# Mutational analysis of a minibinder against peptidyl-tRNA hydrolase

The target was a eukaryotic peptidyl-tRNA hydrolase.

Target sequence: MVLCVRQDLNMGKGKIAAQCGHATLGAYQRAQRRNDRFLDAWTACGQKKIAVKIKDHDEMKSLSKAAKEKGLNAYAVCDAGRTQVPAGSYTVLAIGPGPEDLIDEVTGHLKLL

Starting binder sequence: NPELDAFLAKMIYIGITNPKNSKKFFKEFAKELKPIIKKMKSEEEKMAAIVAFMQIGAQYYDVDLSDIDEAVAFLKSN

Folding the sequences together gives this model.
């Protein structure tokens, strides 16, 4: 699983941590509901996650589309706008769980958070 | 708002019962939501309803961010 964190929102460390938690849980629940075939393997192997930097909403949309085209699960956190970010902002995109090589085709060029 | 609460409950139910082929239902729900939010008195209330719709779409529907953005643009239009 790769967590793509928007840099243009200037979220503080605590906000980023909370939003990555929401993204992980939302992606898990979405994958579970869809009987995603990679979910059991990822869970059994320690739920590997990395966080990466993305520039803005347009890059997030492009990554989400690319993940869908490869048959990967994707989930984006929509923030209610209580702190730091405008209401309706997408803050973190989770891609996966899924095969590392397939996820790397979508996100392998991105820098670690 | 009882009308919004009933809408959101129906939207969640349909998404749960139709997880893989729900994109058409998502677009239809955007059309159903628009008159509900037009009746709202404050922009804050309208935006809270739109955020709830976006969250339900992301969680329960077979849609991507572009599909959700398209629906949100429609909901915000006059």
């Amino acid at each position: 699983m790769v967590l793509c964190v928007r840099q243009d929102l200037n979220m503080g460390k605590g906000k980023i941590a909370a939003q990555c938690g929401h993204a992980t849980l939302g992606a898990y629940q979405r994958a579970q509901r869809r009987n995603d075939r990679f979910l059991d393997a990822w869970t059994a192997c320690g739920q590997k996650k990395i966080a990466v930097k993305i520039k803005d909403h347009d890059e997030m949309k492009s990554l989400s589309k690319a993940a869908k085209e490869k048959g990967l699960n994707a989930y984006a956190v929509c923030d209610a706008g209580r702190t730091q970010v405008p209401a309706g902002s997408y803050t973190v995109l989770a891609i996966g769980p899924g095969p590392e090589d397939l996820i790397d085709e979508v996100t392998g060029h991105l820098k670690l958070l | 708002n009882p009308e919004l609460d009933a809408f959101l409950a129906k939207m969640i139910y349909i998404g749960i019962t139709n997880p893989k082929n729900s994109k058409k239902f998502f677009k239809e729900f955007a059309k159903e939501l628009k008159p509900i939010i037009k009746k709202m008195k404050s922009e804050e209330e309208k935006m809270a309803a739109i955020v709830a719709f976006m969250q339900i779409g992301a969680q329960y529907y077979d849609v991507d961010l572009s599909d959700i953005d398209e629906a949100v643009a429609f909901l915000k239009s006059n």

All structures and binding effects described here were predicted by computation, and none was measured.

## A58L/Y60W

In the calculations, A58L/Y60W appeared neutral. In helix 3, L58 exchanged alanine's contacts with target R30 and Y75 for packing against A76, C78 and Y90, while W60 stayed on target R33 and added a backbone hydrogen bond. The starting design remained the parent sequence.

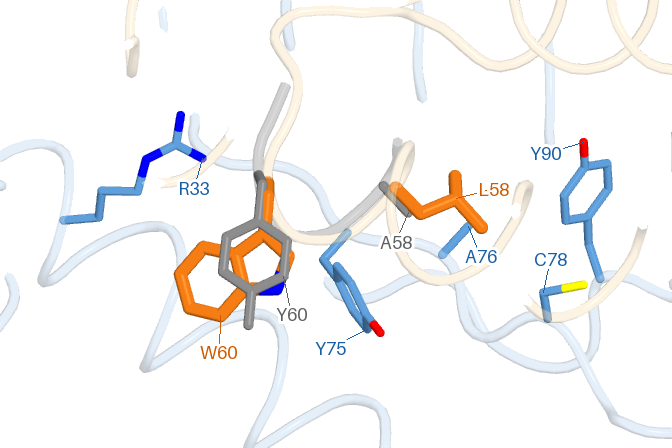
A58L/Y60W near target R33, Y75, A76, C78 and Y90, with old side chains gray, new ones orange and target residues blue. Only one of the repeated predictions is pictured each time, with dashes for its possible hydrogen bonds; only those that persist from model to model count as bonds in the text.

## D62E/L65K

With D62E/L65K in place, the binder was predicted to fall far below the parent sequence and had no reliable pose. Loop residue D62 had formed a salt bridge with target R34, and L65 in helix 4 had nestled among target M60, K61, S64, A76 and Y90. Burying a charge there was the likelier problem, although the mutations were not separated.

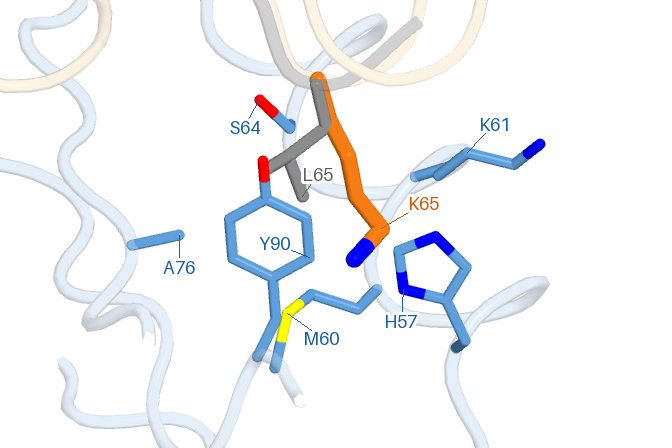
L65K overlaid on the earlier pose, with target M60, K61, S64, A76 and Y90.

## M54S/Q59M

Modelling M54S/Q59M showed little net change. In helix 3, serine gave up most of methionine's packing against target C78, G88 and Y90, while M59 spread across target G26, Q29, R30 and Y75. The effects may have cancelled, and the pair was not kept.

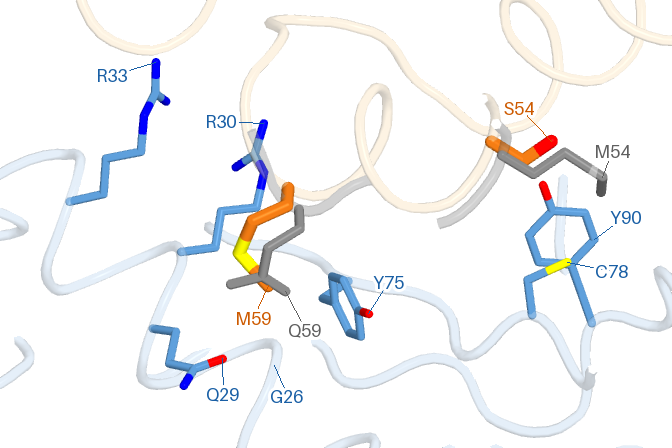
M54S/Q59M with target G26, Q29, R30, Y75, C78 and Y90.

## S66D

S66D appeared to leave predicted binding unchanged. In helix 4, serine had only grazed target K61, whereas aspartate formed a salt bridge with it. Exposed ion pairs often gain little over hydration, which may explain the result. The parent sequence was retained.

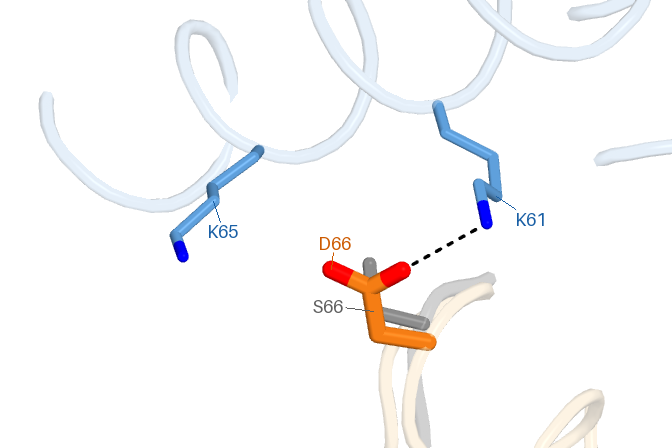
S66D beside target K61 and K65.

## L65N

Carrying L65N, the binder greatly underperformed the parent sequence in the model, with no dependable pose. This single mutation marked L65 as an anchor, probably because a polar amide could not replace leucine's hydrophobic packing around target M60, A76 and Y90.

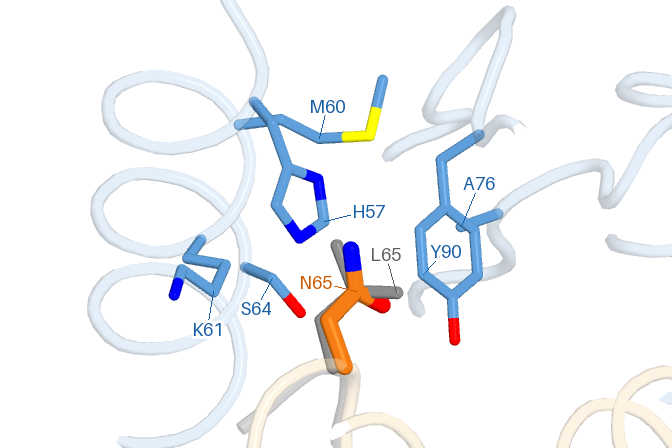
L65N with target M60, K61, S64, A76 and Y90.

## Y13K/I16E

Evaluated in silico, Y13K/I16E looked like an upgrade and became the parent sequence. Neither helix 1 position had touched the target steadily, and afterwards E16 only brushed target R33. Binder N18 gained a hydrogen bond to the R33 backbone, while P19 and D62 lost their bonds to target R34. These contacts did not clearly explain the gain.

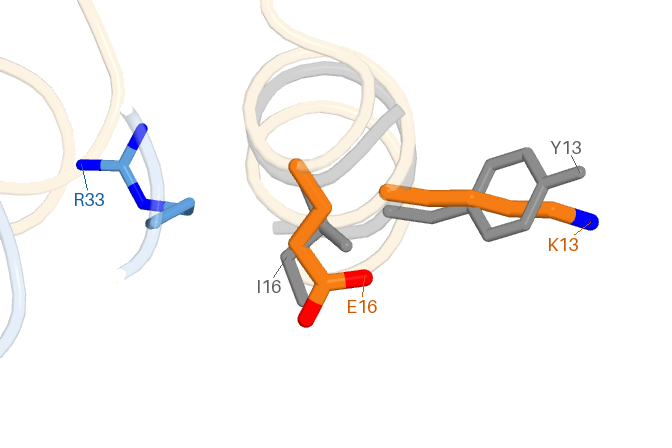
Y13K/I16E with target R33.

## M54L/D62S

According to the predictions, M54L/D62S compromised binding, so it was dropped. Branched L54 packed on target C78 but no longer on G88 or Y90. S62 hydrogen-bonded to target R34, replacing a backbone bond to target K68. Either mutation could have been responsible.

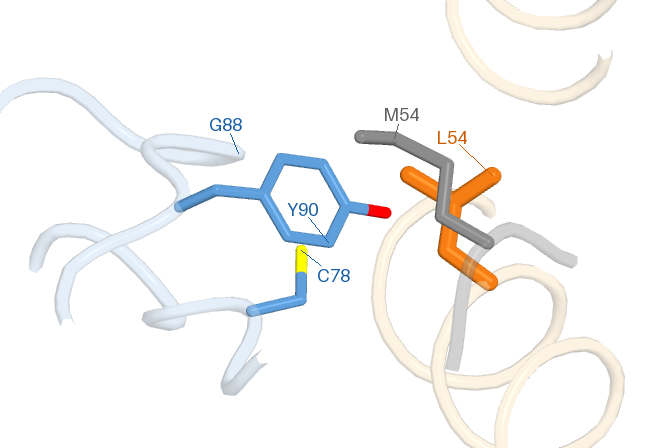
M54L with target C78, G88 and Y90.

## S66Q

With S66Q, the modelled binder matched the parent sequence, which was kept. Glutamine turned a glancing contact with target K61 into a hydrogen bond, while binder N18 lost its bond to target R33.

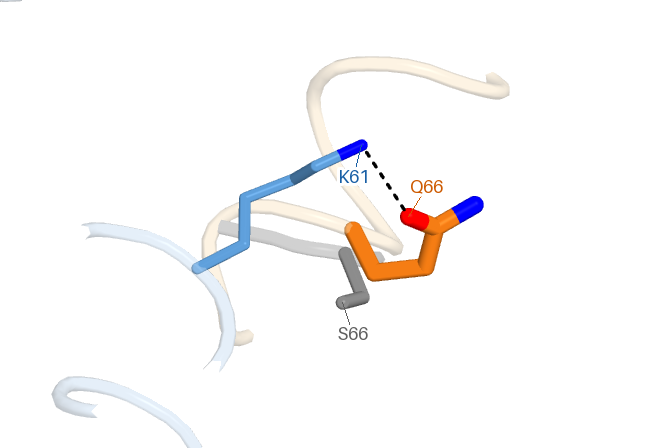
S66Q beside target K61.

## Y60G

Computationally, Y60G looked like a downgrade and was discarded. The tyrosine ring had lain against target R33, which glycine scarcely reached. The loss probably reflected this missing packing, perhaps compounded by glycine's poor helix propensity.

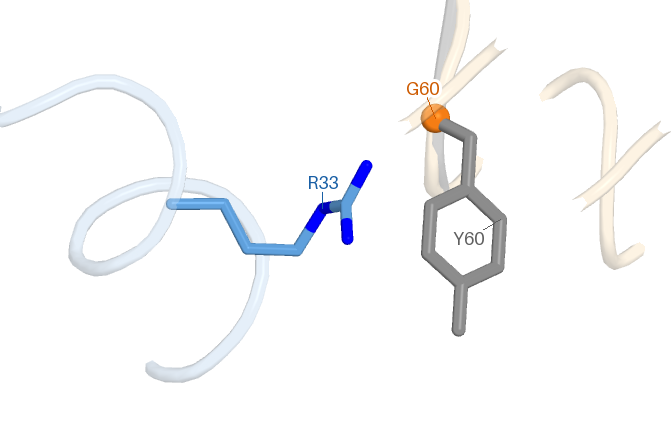
Y60G beside target R33.

## Q55M/D64N

Q55M/D64N was predicted to weaken binding severely and was rejected. Q55 in helix 3 had hydrogen-bonded to the backbone of target C78, which a methionine side chain cannot do. The binder adopted a different pose, with M55 against target L3, C20 and K49. Loop residue N64 made no stable contact, whereas aspartate had packed on target S64 and K68.

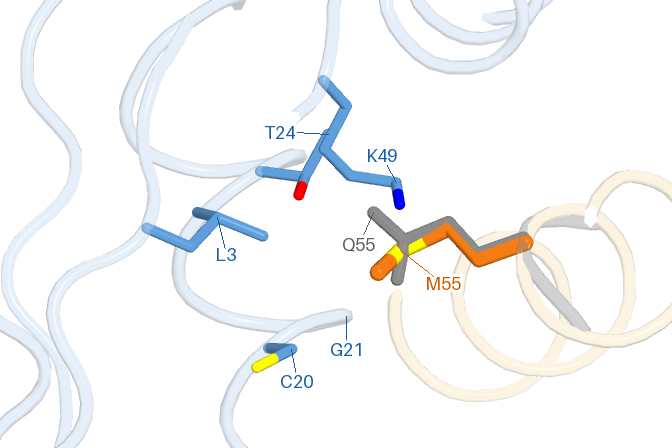
Q55M with target L3, C20 and K49, the old binder overlaid on the new pose.

## S66D with Y13K/I16E

With S66D added to the current parent sequence, predicted binding stayed level. Aspartate now bridged target K61 and K65, and binder D62 paired with target R30, but binder N18, Y61 and D62 lost hydrogen bonds. The parent sequence was unchanged.

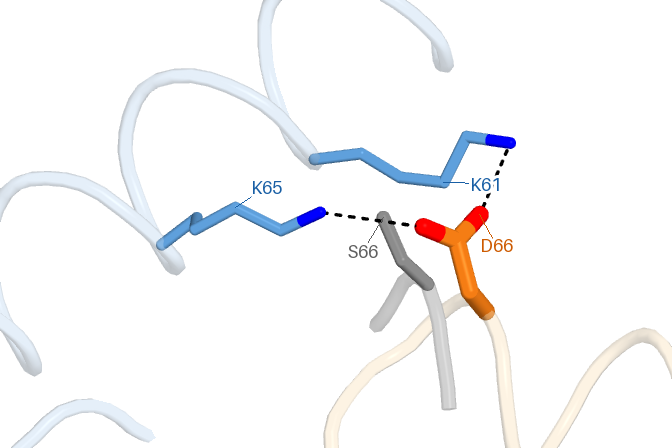
S66D with target K61 and K65.

## D64L/S66D

Tested in silico, D64L/S66D improved binding and became the parent sequence. L64 packed on target K65 in place of aspartate's contacts with target S64 and K68, and D66 paired with target K61. Since S66D alone had been neutral, the gain probably came from D64L or the combination. Leucine may have suited the nonpolar stem of the lysine.

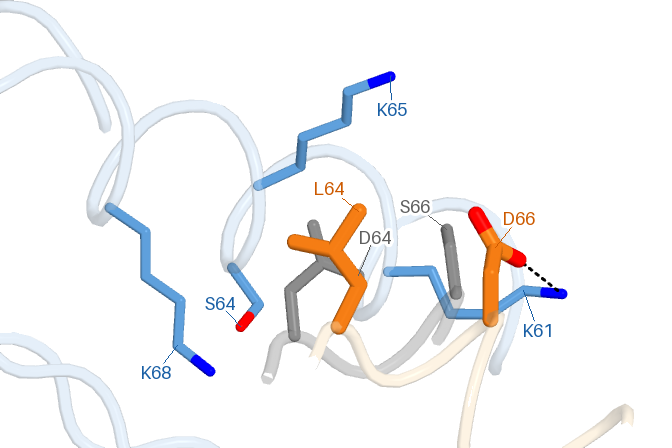
D64L/S66D with target K61, S64, K65 and K68.

## P19A/V51L

In the model, P19A/V51L appeared to impair binding and was not kept. A19 lost proline's faint contact with target R34. In helix 3, L51 packed on target A80, where valine had lightly touched target C78, D79, A80 and G88. Binder Q59 also left target R30. Losing proline's loop rigidity may have contributed, but the cause was unresolved.

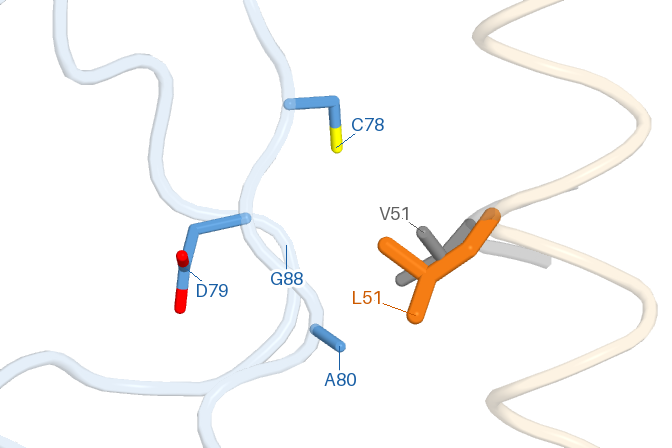
V51L with target C78, D79, A80 and G88.

## V63E/L65T

Bearing V63E/L65T, the binder was computed to trail the parent sequence by a wide margin, and its pose shifted. Loop residue E63 exchanged a backbone bond to target K68 for a salt bridge with target R30 and contacts with Y75, A76 and Y90. T65 only skimmed target K61 and K68. As with L65N, loss of the leucine anchor was the probable cause.

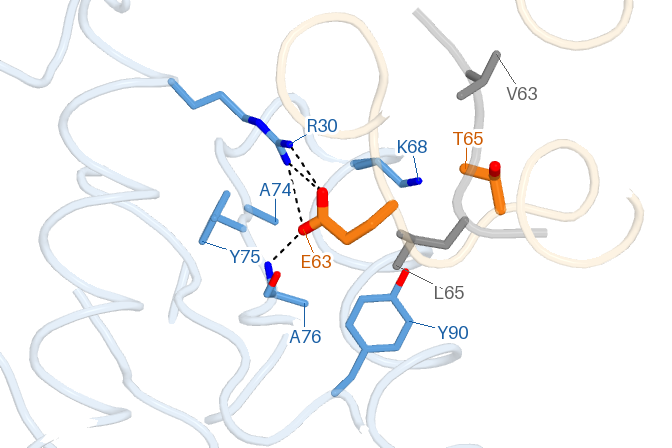
V63E/L65T with target R30, K68, Y75, A76 and Y90, the old binder overlaid on the new pose.

## A58R/Y60L

Modelled together, A58R/Y60L amounted to a large downgrade. R58 reached beyond target Y75 to A76, C78 and Y90, and L60 still touched target R33. However, binder Q55 and Q59 lost their hydrogen bonds to target C78 and R33, and D62 lost its salt bridge to target R30. Arginine may have crowded the interface, though the missing aromatic ring could also have mattered.

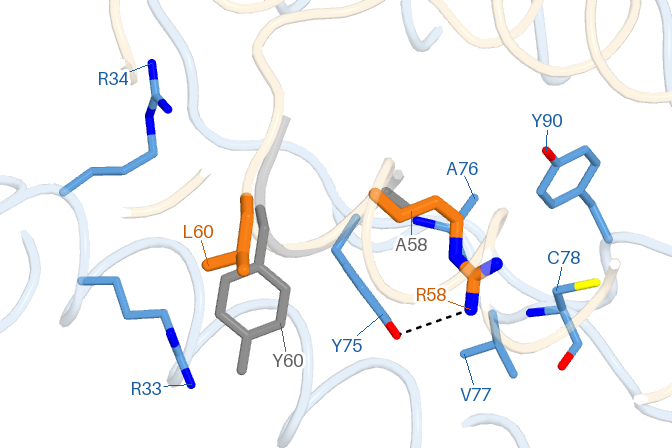
A58R/Y60L with target R33, Y75, A76, C78 and Y90.

## Y60E

By prediction, Y60E reduced binding and was set aside. Glutamate packed on target R33 and added a salt bridge, but neighboring Q59 lost contacts with target R30 and R33. A complementary charge apparently could not replace an aromatic face against this arginine.

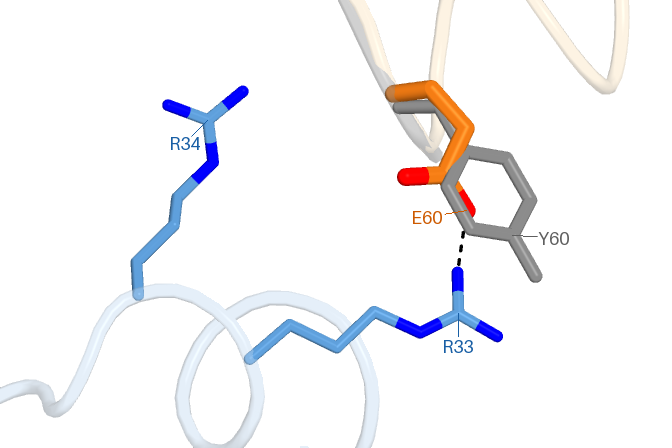
Y60E with target R33 and R34.

## M54F/Y60V

With M54F/Y60V in place, the modelled binder performed far worse than the parent sequence. F54 packed on target A76, C78 and Y90 but lost G88, and V60 remained against target R33. The contacts did not explain so large a drop, although a rigid ring at 54 and a β-branched residue in the helix at 60 were both plausible costs.

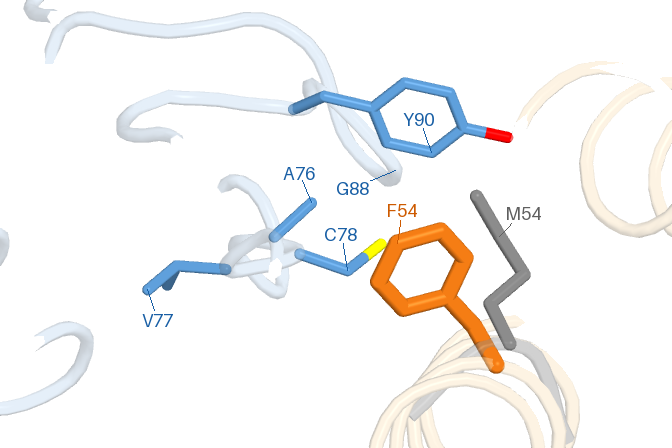
M54F with target A76, C78, G88 and Y90.

## M54Q

Checked in silico, M54Q looked beneficial and became the parent sequence. Glutamine preserved methionine's packing on target C78 and added hydrogen bonds to target Y90 and the G88 backbone. It probably combined similar reach with a polar tip, a pairing that serine, leucine and phenylalanine lacked.

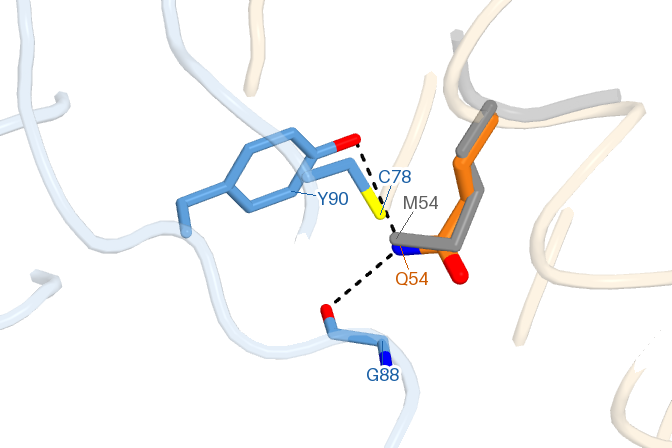
M54Q with target C78, G88 and Y90.

## L64Y/L65W

The calculations indicated that L64Y/L65W sharply compromised binding, and it was rejected. Y64 packed on target K68 instead of K65. W65 retained most of leucine's neighbors and hydrogen-bonded to target S64 but lost target M60, while binder Q54 and D69 lost bonds to target G88 and H57. Tryptophan may have been too bulky, although it was not tested alone.

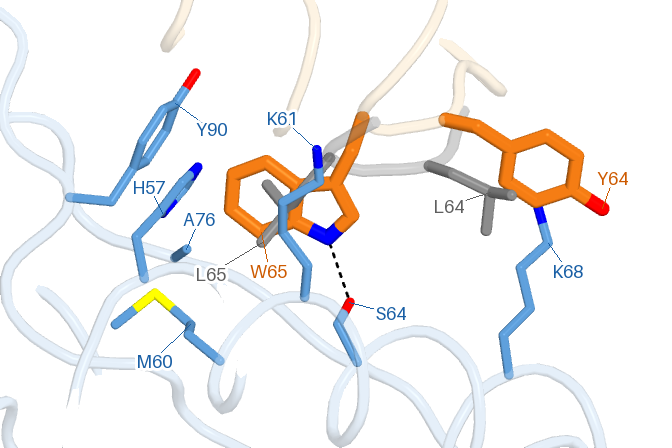
L64Y/L65W with target H57, M60, K61, S64, K68, A76 and Y90.

## Final design and target preferences

The best design carried Y13K/I16E/M54Q/D64L/S66D. It was predicted to bind far better than the starting design, with a confidently modelled interface.

Final binder sequence: NPELDAFLAKMIKIGETNPKNSKKFFKEFAKELKPIIKKMKSEEEKMAAIVAFQQIGAQYYDVLLDDIDEAVAFLKSN

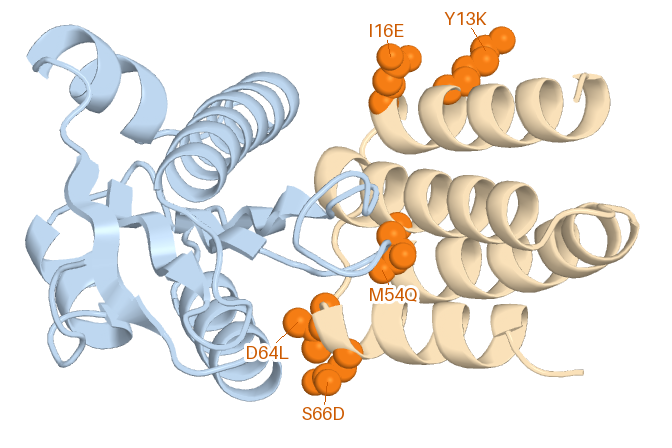
The final complex, with the target pale blue, the binder pale orange and mutated side chains as orange spheres.

The predictions favored an interface built on helix 3, helix 4 and the loop between them. Leucine at binder position 65 anchored it against target M60, A76 and Y90, and every variant with a charged, polar or bulkier replacement fared far worse. Position 60 favored an aromatic ring against target R33, and position 54 a glutamine reaching target G88 and Y90. The best design also kept Q55 bonded to the target C78 backbone and a small alanine at 58, where leucine was tolerated alongside W60.

Around this core, the models favored leucine at 64 against target K65, in combination with D66, and the K13/E16 pair for reasons that remained unclear. Binder D62, D66 and D69 complemented target R30 and K61, but adding salt bridges alone brought no predicted gain. The predictions argued most clearly against giving up L65 or the ring at 60, even in exchange for new polar contacts.